# Shaping a minibinder against Fusobacterium Cas2

A phenylalanine closes the chain of this target, placing an aromatic ring at the tip of a hydrophobic tail. It belongs to the CRISPR-associated endoribonuclease Cas2 from Fusobacterium, paired here with a helical minibinder of 87 residues.

Target sequence: MRLLIMFDLPMNDNFEKKEYREFRHFLIENGFLMLQYSVYTRICTNQAMADNYIKKIENYIPTDGSIRGLIITEKQYEKMKIFLGKKSKQESIITDKKMIIF

Starting binder: SEEKEKIKKRLKKNMKKAFEEMQKLINKGEASKEDVLGVWKLVFELQEDYGVDFSEEYEKAKKRAEKNEDAKKIFEEIKKVKEEVLN

Folding the sequences together gives this model.
């Protein structure tokens, strides 16, 4: 199973920017992977593991904004459709398949 | 301290996994430039905030930029992201 975390956190002042930066680092520290800018995923082997990460996120309450969590199956995750804008696709898509980030 | 070193090691391990997942999207033609830059933003933030060393990964990206025009274009933007995080 996979835990999806989606968030919309304000960055209007230095405190909010710090909160936002720390929340993303907390997700990385706990084994979440960035799927896209405000969407992170974590593989969980069972419900108890997923519940443990949900509790950790509940303890990380933002001052403002929202955090949403959803548990899905690996099959549902693999079926995820990615819709890319036609203009963005031409300008923002990485076109060289040999480009290895690491 | 020993706890700081554990956190740095865990952050580096988990970011390497994030790069691997992003590479899968790149190979499928499903990675946007913003997503790639977002991963690099996290790298520079972790270096700044926790002292996690990603210098090898940065140098690999730089070397690829020397060999490939698309890699060169994205690396110029990666450098901009680095400057933005450090400022």
């Amino acid at each position: 199973m996979r835990l999806l975390i989606m968030f919309d956190l304000p960055m209007n002042d230095n405190f909010e920017k710090k909160e936002y930066r720390e929340f993303r680092h907390f997700l990385i520290e706990n084994g979440f992977l960035m799927l896209q800018y405000s969407v992170y995923t974590r593989i969980c082997t069972n419900q108890a593991m997923a519940d443990n990460y949900i509790k950790k996120i509940e303890n990380y309450i933002p001052t403002d904004g929202s955090i949403r969590g959803l548990i899905i199956t690996e099959k549902q995750y693999e079926k995820m459709k990615i819709f890319l804008g036609k203009k963005s696709k031409q300008e923002s898509i990485i076109t060289d398949k040999k480009m290895i980030i690491f | 301290s020993e706890e700081k070193e554990k956190i740095k090691k865990r952050l580096k391990k988990n970011m390497k996994k994030a790069f691997e997942e992003m590479q899968k999207l790149i190979n499928k033609g499903e990675a946007s430039k913003e997503d790639v830059l977002g991963v690099w933003k996290l790298v520079f933030e972790l270096q700044e905030d926790y002292g996690v060393d990603f210098s090898e990964e940065y140098e690999k990206a730089k070397k690829r930029a020397e060999k490939n025009e698309d890699a060169k274009k994205i690396f110029e933007e990666i450098k901009k992201v680095k400057e933005e995080v450090l400022n």

All structures and binding effects described here are computed and would need experimental confirmation. Each step tests a change in the best design so far, called the current lead.

## Step 1: F19M

Methionine replaces Phe19 in helix 1 of the starting binder, which has no reliable placement on the target and so no assignable contacts. The change shifts predicted binding strongly in the binder's favor and is carried forward.

A defined complex appears, with Met19 resting against target Phe102. A flexible thioether chain probably fits beside that ring more easily than a second rigid ring does.

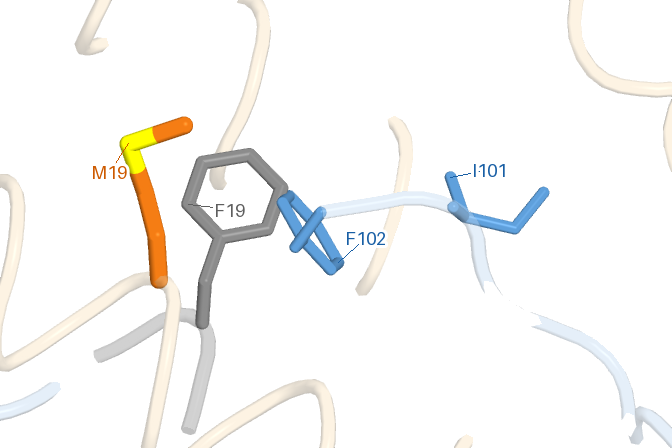
F19M beside target Ile101 and Phe102, with the old side chain in gray, the new one in orange and target residues in blue. Each close-up shows one of several predicted models, with close polar atoms joined by dashes; the description keeps to bonds found in a majority of the models.

## Step 2: R10K

Binder Arg10, in helix 1, forms a salt bridge with target Glu29 and is changed to lysine. This seems to hurt predicted binding badly, so arginine stays.

Lysine still touches Glu29, but the salt bridge is gone, and new contacts from binder Phe75 and Ile78 to target Ile101 do not compensate. Positive charge alone appears insufficient: the pairing may need arginine's reach and broad guanidinium group.

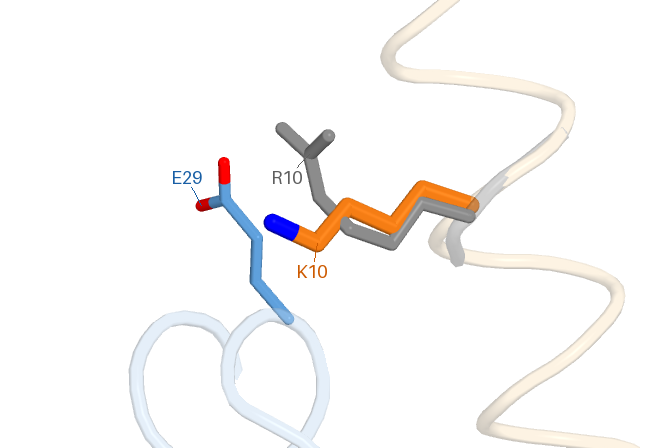
R10K beside target Glu29.

## Step 3: E45L

Leucine replaces Glu45 of binder helix 2, which lies against target Arg21 and His25, hydrogen-bonds to that histidine and forms a salt bridge with target Arg24. The modelled binder becomes far less sticky toward Cas2, and the change is dropped.

The variant has no dependable bound position. Leucine can neither pair with a charge nor accept a side-chain hydrogen bond, which likely makes it a poor partner for this basic patch.

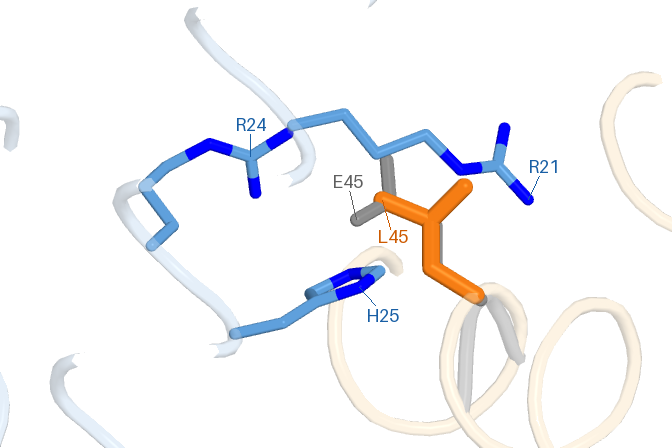
E45L laid onto the earlier design's pose, with target Arg21, Arg24 and His25.

## Step 4: S32T

Ser32, in a binder loop, grazes target Ser92, Ile93 and Ile94. With threonine here, the design roughly matches the current lead in predicted binding, and serine is retained.

Threonine sits more closely against Ser92. Binder Arg10 gains packing with target Glu29, while binder Ile26 loses target Ile101, and these small adjustments may cancel.

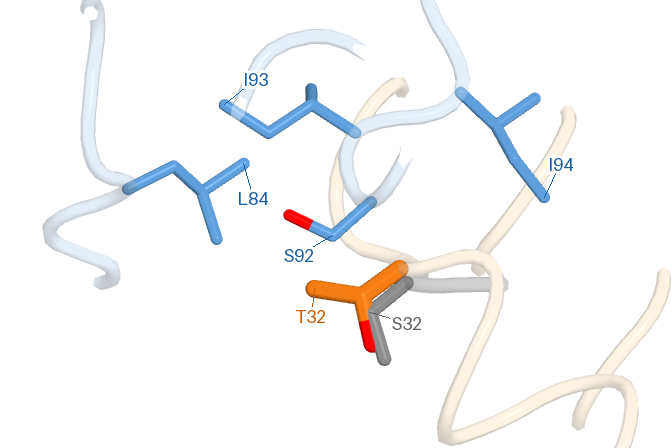
S32T with target Leu84, Ser92, Ile93 and Ile94.

## Step 5: K41E

Lys41 in binder helix 2 makes no lasting contact with the target. Reversing its charge with glutamate shifts computed binding favorably, and the change joins the current lead.

Glu41 only brushes target Arg24 and Tyr37, and binder Trp40 loses its hydrogen bond to the backbone of target Ile101. Direct contacts thus explain little. A negative charge may simply suit the neighborhood of Arg24 better than a positive one.

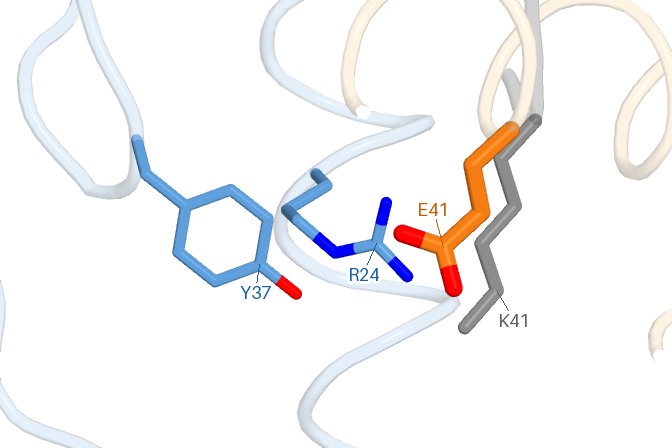
K41E near target Arg24 and Tyr37.

## Step 6: M19F

Binder Met19, which rests on target Phe102, reverts to phenylalanine, now with Glu41 present. The reversal seems to hurt predicted binding, and methionine is kept.

Phe19 also reaches Phe102, but binder Gln23 loses its hydrogen bonds to the backbone of target Met99 and Ile101, along with its contact with target Ile100. Gains elsewhere, including hydrogen bonds to target Ser92 and Tyr37, fall short. The bulkier ring plausibly keeps the target's tail from settling against helix 1.

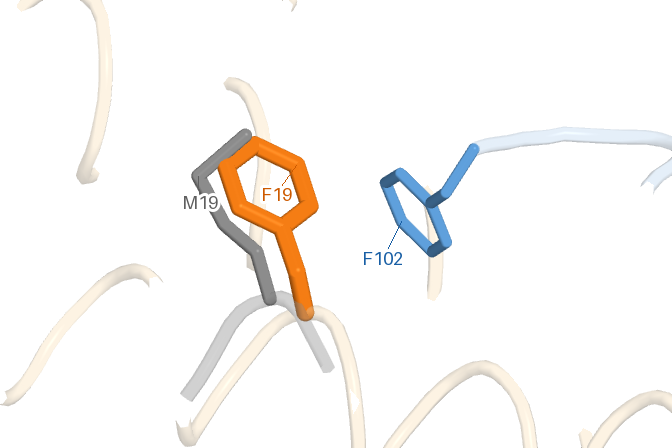
M19F beside target Phe102.

## Step 7: E45Q

Glutamine replaces binder Glu45, the partner of target Arg21, Arg24 and His25, preserving its shape while removing its charge. The binder is predicted to be much less sticky, so glutamate remains.

Gln45 keeps only the Arg21 contact. Binder Glu41 takes up a salt bridge with Arg24, and binder Leu42 parts from target Tyr40. Since leucine and glutamine both fare poorly, the charged carboxylate is probably what position 45 needs.

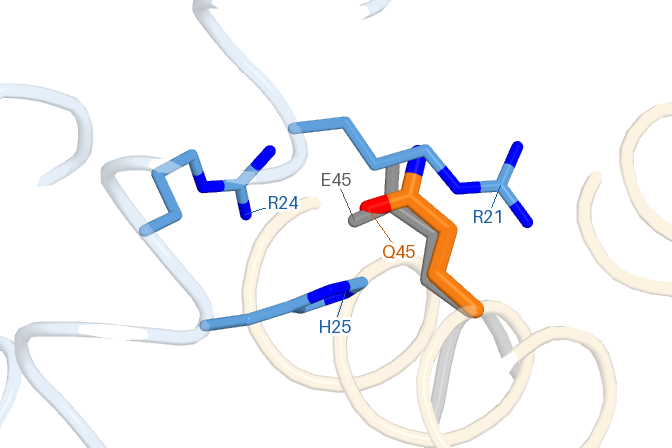
E45Q with target Arg21, Arg24 and His25.

## Step 8: A18F

Ala18 in binder helix 1 just reaches target Leu33 and is enlarged to phenylalanine. In predicted binding the variant underperforms the current lead by a wide margin, and it is set aside.

The ring meets target Ile28, Leu33 and Met34, but binder Lys17, Val39 and Leu42 lose their respective contacts with target Leu33, Met34 and Tyr40. It may act as a wedge, making its own contacts at its neighbors' expense.

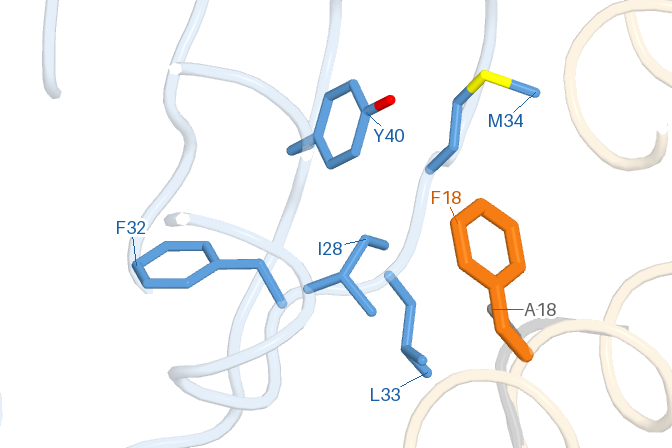
A18F among target Ile28, Phe32, Leu33, Met34 and Tyr40.

## Step 9: E41L

Binder Glu41, in glancing contact with target Arg24 and Tyr37, becomes leucine. Placed in the current lead, this shifts modelled binding unfavorably and is not adopted.

Leucine skims the same residues, so contacts do not explain the difference. Glutamate's advantage over both a neutral and a positive side chain is consistent with electrostatic attraction toward Arg24.

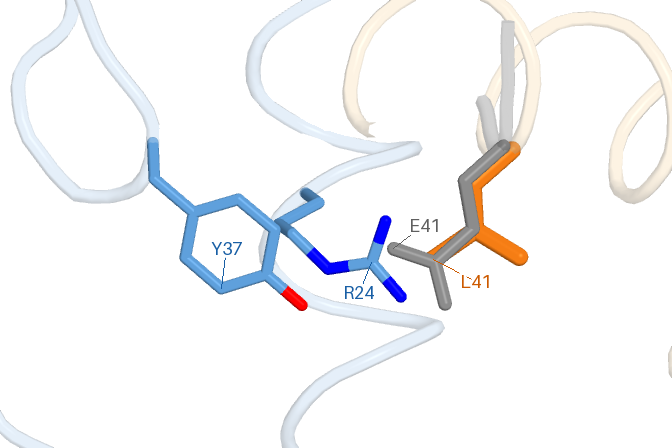
E41L near target Arg24 and Tyr37.

## Step 10: M15R

Met15 in binder helix 1 lies against target Ile28. Changing it to arginine seems to hurt computed binding severely, and methionine stays.

No well-defined complex emerges. The likely cost is that of forcing a charged, strongly hydrated group into a hydrophobic contact.

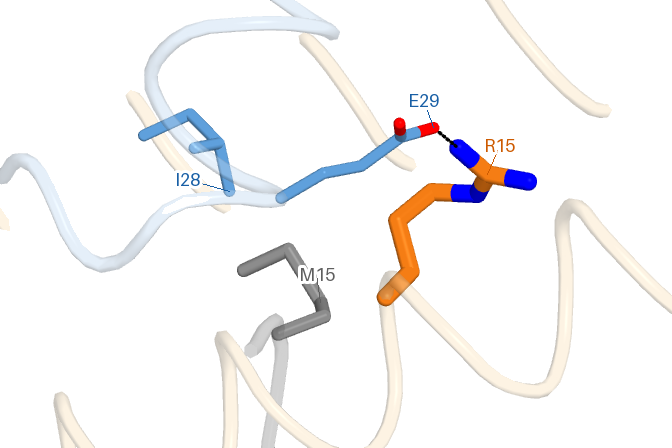
M15R with target Ile28 and Glu29.

## Step 11: V36A

Val36 in binder helix 2 touches target Ile94, Ile101 and Phe102. Trimming it to alanine renders the binder stickier in the prediction, and this design becomes the current lead.

Ala36 retains Ile101 and Phe102. Binder Ile26 and Lys33 now reach target Met99, and Lys33 forms a salt bridge with target Glu91. Some contacts lapse, including those of binder Gln23 with target Ile100 and binder Ile26 with target Phe102. The smaller side chain may let the tail reseat more comfortably overall.

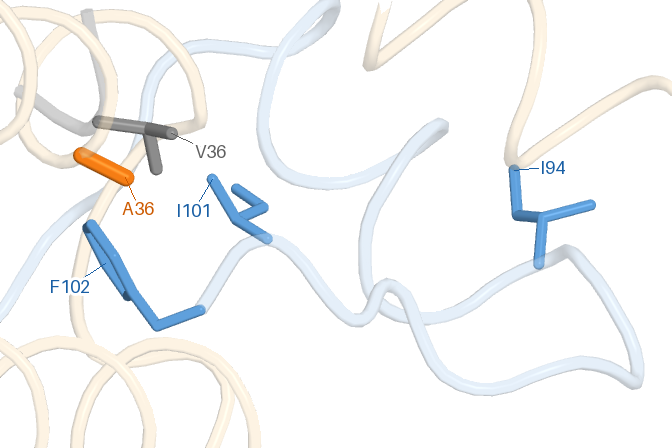
V36A with target Ile94, Ile101 and Phe102.

## Step 12: L46W

Tryptophan replaces Leu46 of binder helix 2, which leans on target His25. The variant falls far behind the current lead in expected binding and is discarded.

It cannot be placed reliably on the target. The large indole probably crowds His25, which binder Glu45 also engages.

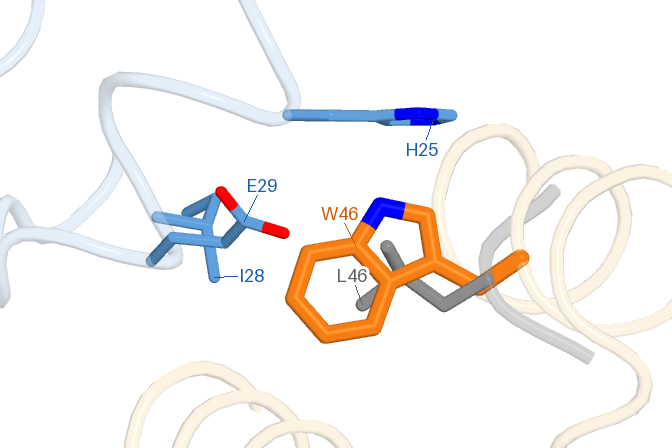
L46W with target His25, Ile28 and Glu29.

## Step 13: A31V

Binder Ala31, a loop residue lightly touching target Leu84, becomes valine. This leaves predicted binding about where it was, and alanine stays.

Valine only grazes target Leu35 and Leu84, while contacts elsewhere are both gained and lost. The position seems too peripheral for a little extra hydrophobic surface to matter.

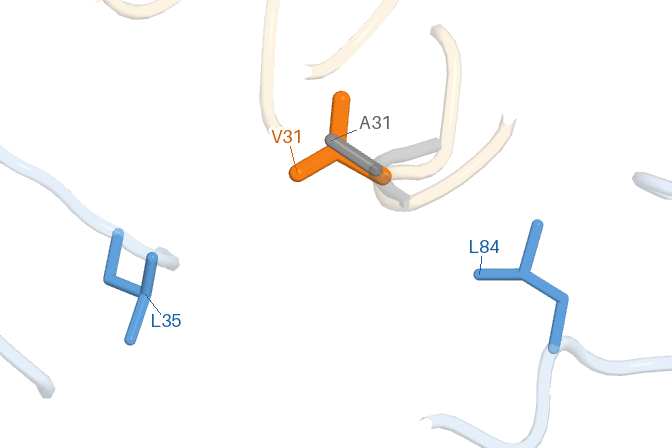
A31V near target Leu35 and Leu84.

## Step 14: R64L

Arg64 in binder helix 3 rests on target Ile100 and hydrogen-bonds to the backbone of target Ile101. Changing it to leucine seems to do little to modelled binding, so the current lead stands.

Leucine keeps the Ile100 contact without the hydrogen bond. Either that bond contributes little, or new packing, such as binder Met22 and Leu42 against target Met34, offsets its loss.

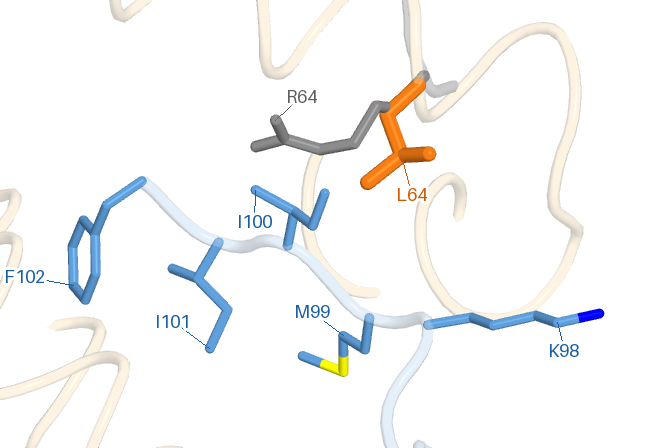
R64L alongside the target tail from Lys98 to Phe102.

## Step 15: D35I

Isoleucine replaces Asp35 of binder helix 2, which contacts target Gln36. The binder is computed to be about as sticky as before, and aspartate is kept.

Ile35 touches both Gln36 and target Tyr37. That tyrosine gains a hydrogen bond with the backbone of binder Glu34 but loses the one it makes with binder Glu41 in the current lead, apparently an even trade.

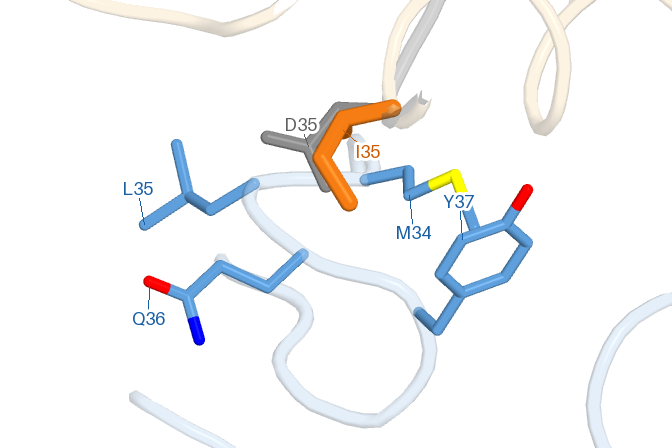
D35I with target Met34, Leu35, Gln36 and Tyr37.

## Step 16: E21G

Glu21 in binder helix 1 lies against target Leu33 and is reduced to glycine. The variant is about level with the current lead in predicted binding and is not carried forward.

Glycine makes no persistent target contact, and binder Lys17 also loses Leu33. Compensation may come from binder Met22 and Leu25, which now meet target Met34 and Leu35, respectively.

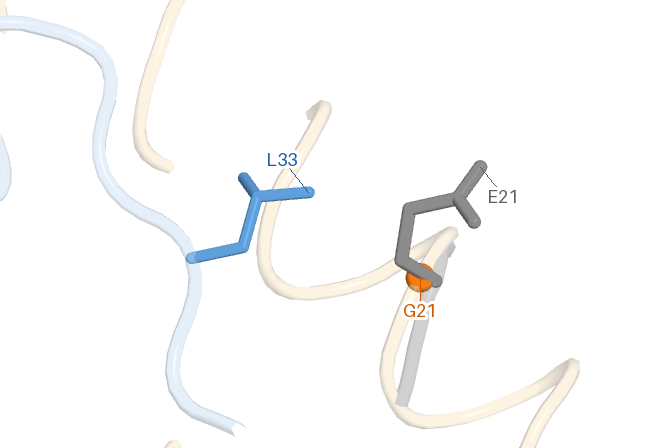
E21G beside target Leu33.

## Step 17: D70Y

Asp70 in binder helix 4, barely within reach of target Lys97, becomes tyrosine. The change leaves expected binding essentially unmoved, and aspartate remains.

The ring lies against target Thr95 and Met99. These added contacts bring no evident benefit, perhaps because they sit at the rim of the interface.

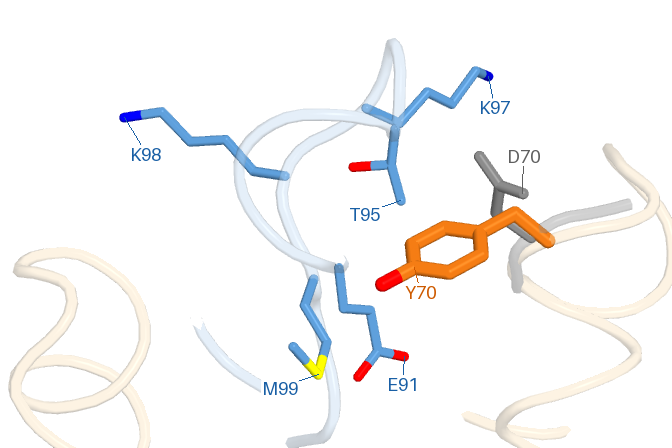
D70Y with target Glu91, Thr95, Lys97, Lys98 and Met99.

## The resulting design

The best design overall comes from step 11 and carries F19M, K41E and V36A. It is predicted to bind far better than the starting binder, through a confidently modelled interface.

Final binder: SEEKEKIKKRLKKNMKKAMEEMQKLINKGEASKEDALGVWELVFELQEDYGVDFSEEYEKAKKRAEKNEDAKKIFEEIKKVKEEVLN

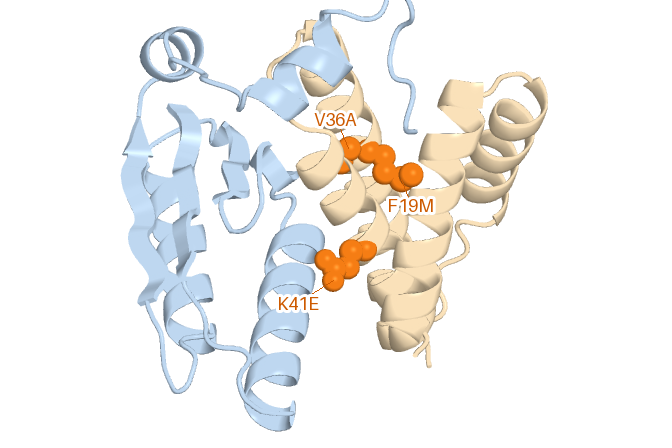
The final complex, with the target in pale blue, the binder in pale orange and side chains that differ from the start as orange spheres.

## What this target wants from a binder

At the target's hydrophobic tail, the predictions favor nonpolar side chains that leave room: flexible methionine at binder position 19 and small alanine at 36. Binder Met22, Val39 and Trp40 join them around target Phe102, while binder Gln23 hydrogen-bonds to the tail's backbone.

Along the target helix from Arg21 to Glu29, they favor complementary charges around an aliphatic center. On the binder, this means glutamate at 45 and 41 near target Arg24, arginine at 10 opposite target Glu29, and Met15 and Leu46 against target Ile28 and His25, respectively.

The predictions disfavor neutralizing either glutamate, shortening Arg10 to lysine, placing arginine at 15, or putting bulky rings at binder positions 18, 19 and 46. Binder positions 21, 31, 32, 35, 64 and 70 tolerate the changes tried without clear gain, so extra contact there appears to matter less than fit and charge at the tail and helix.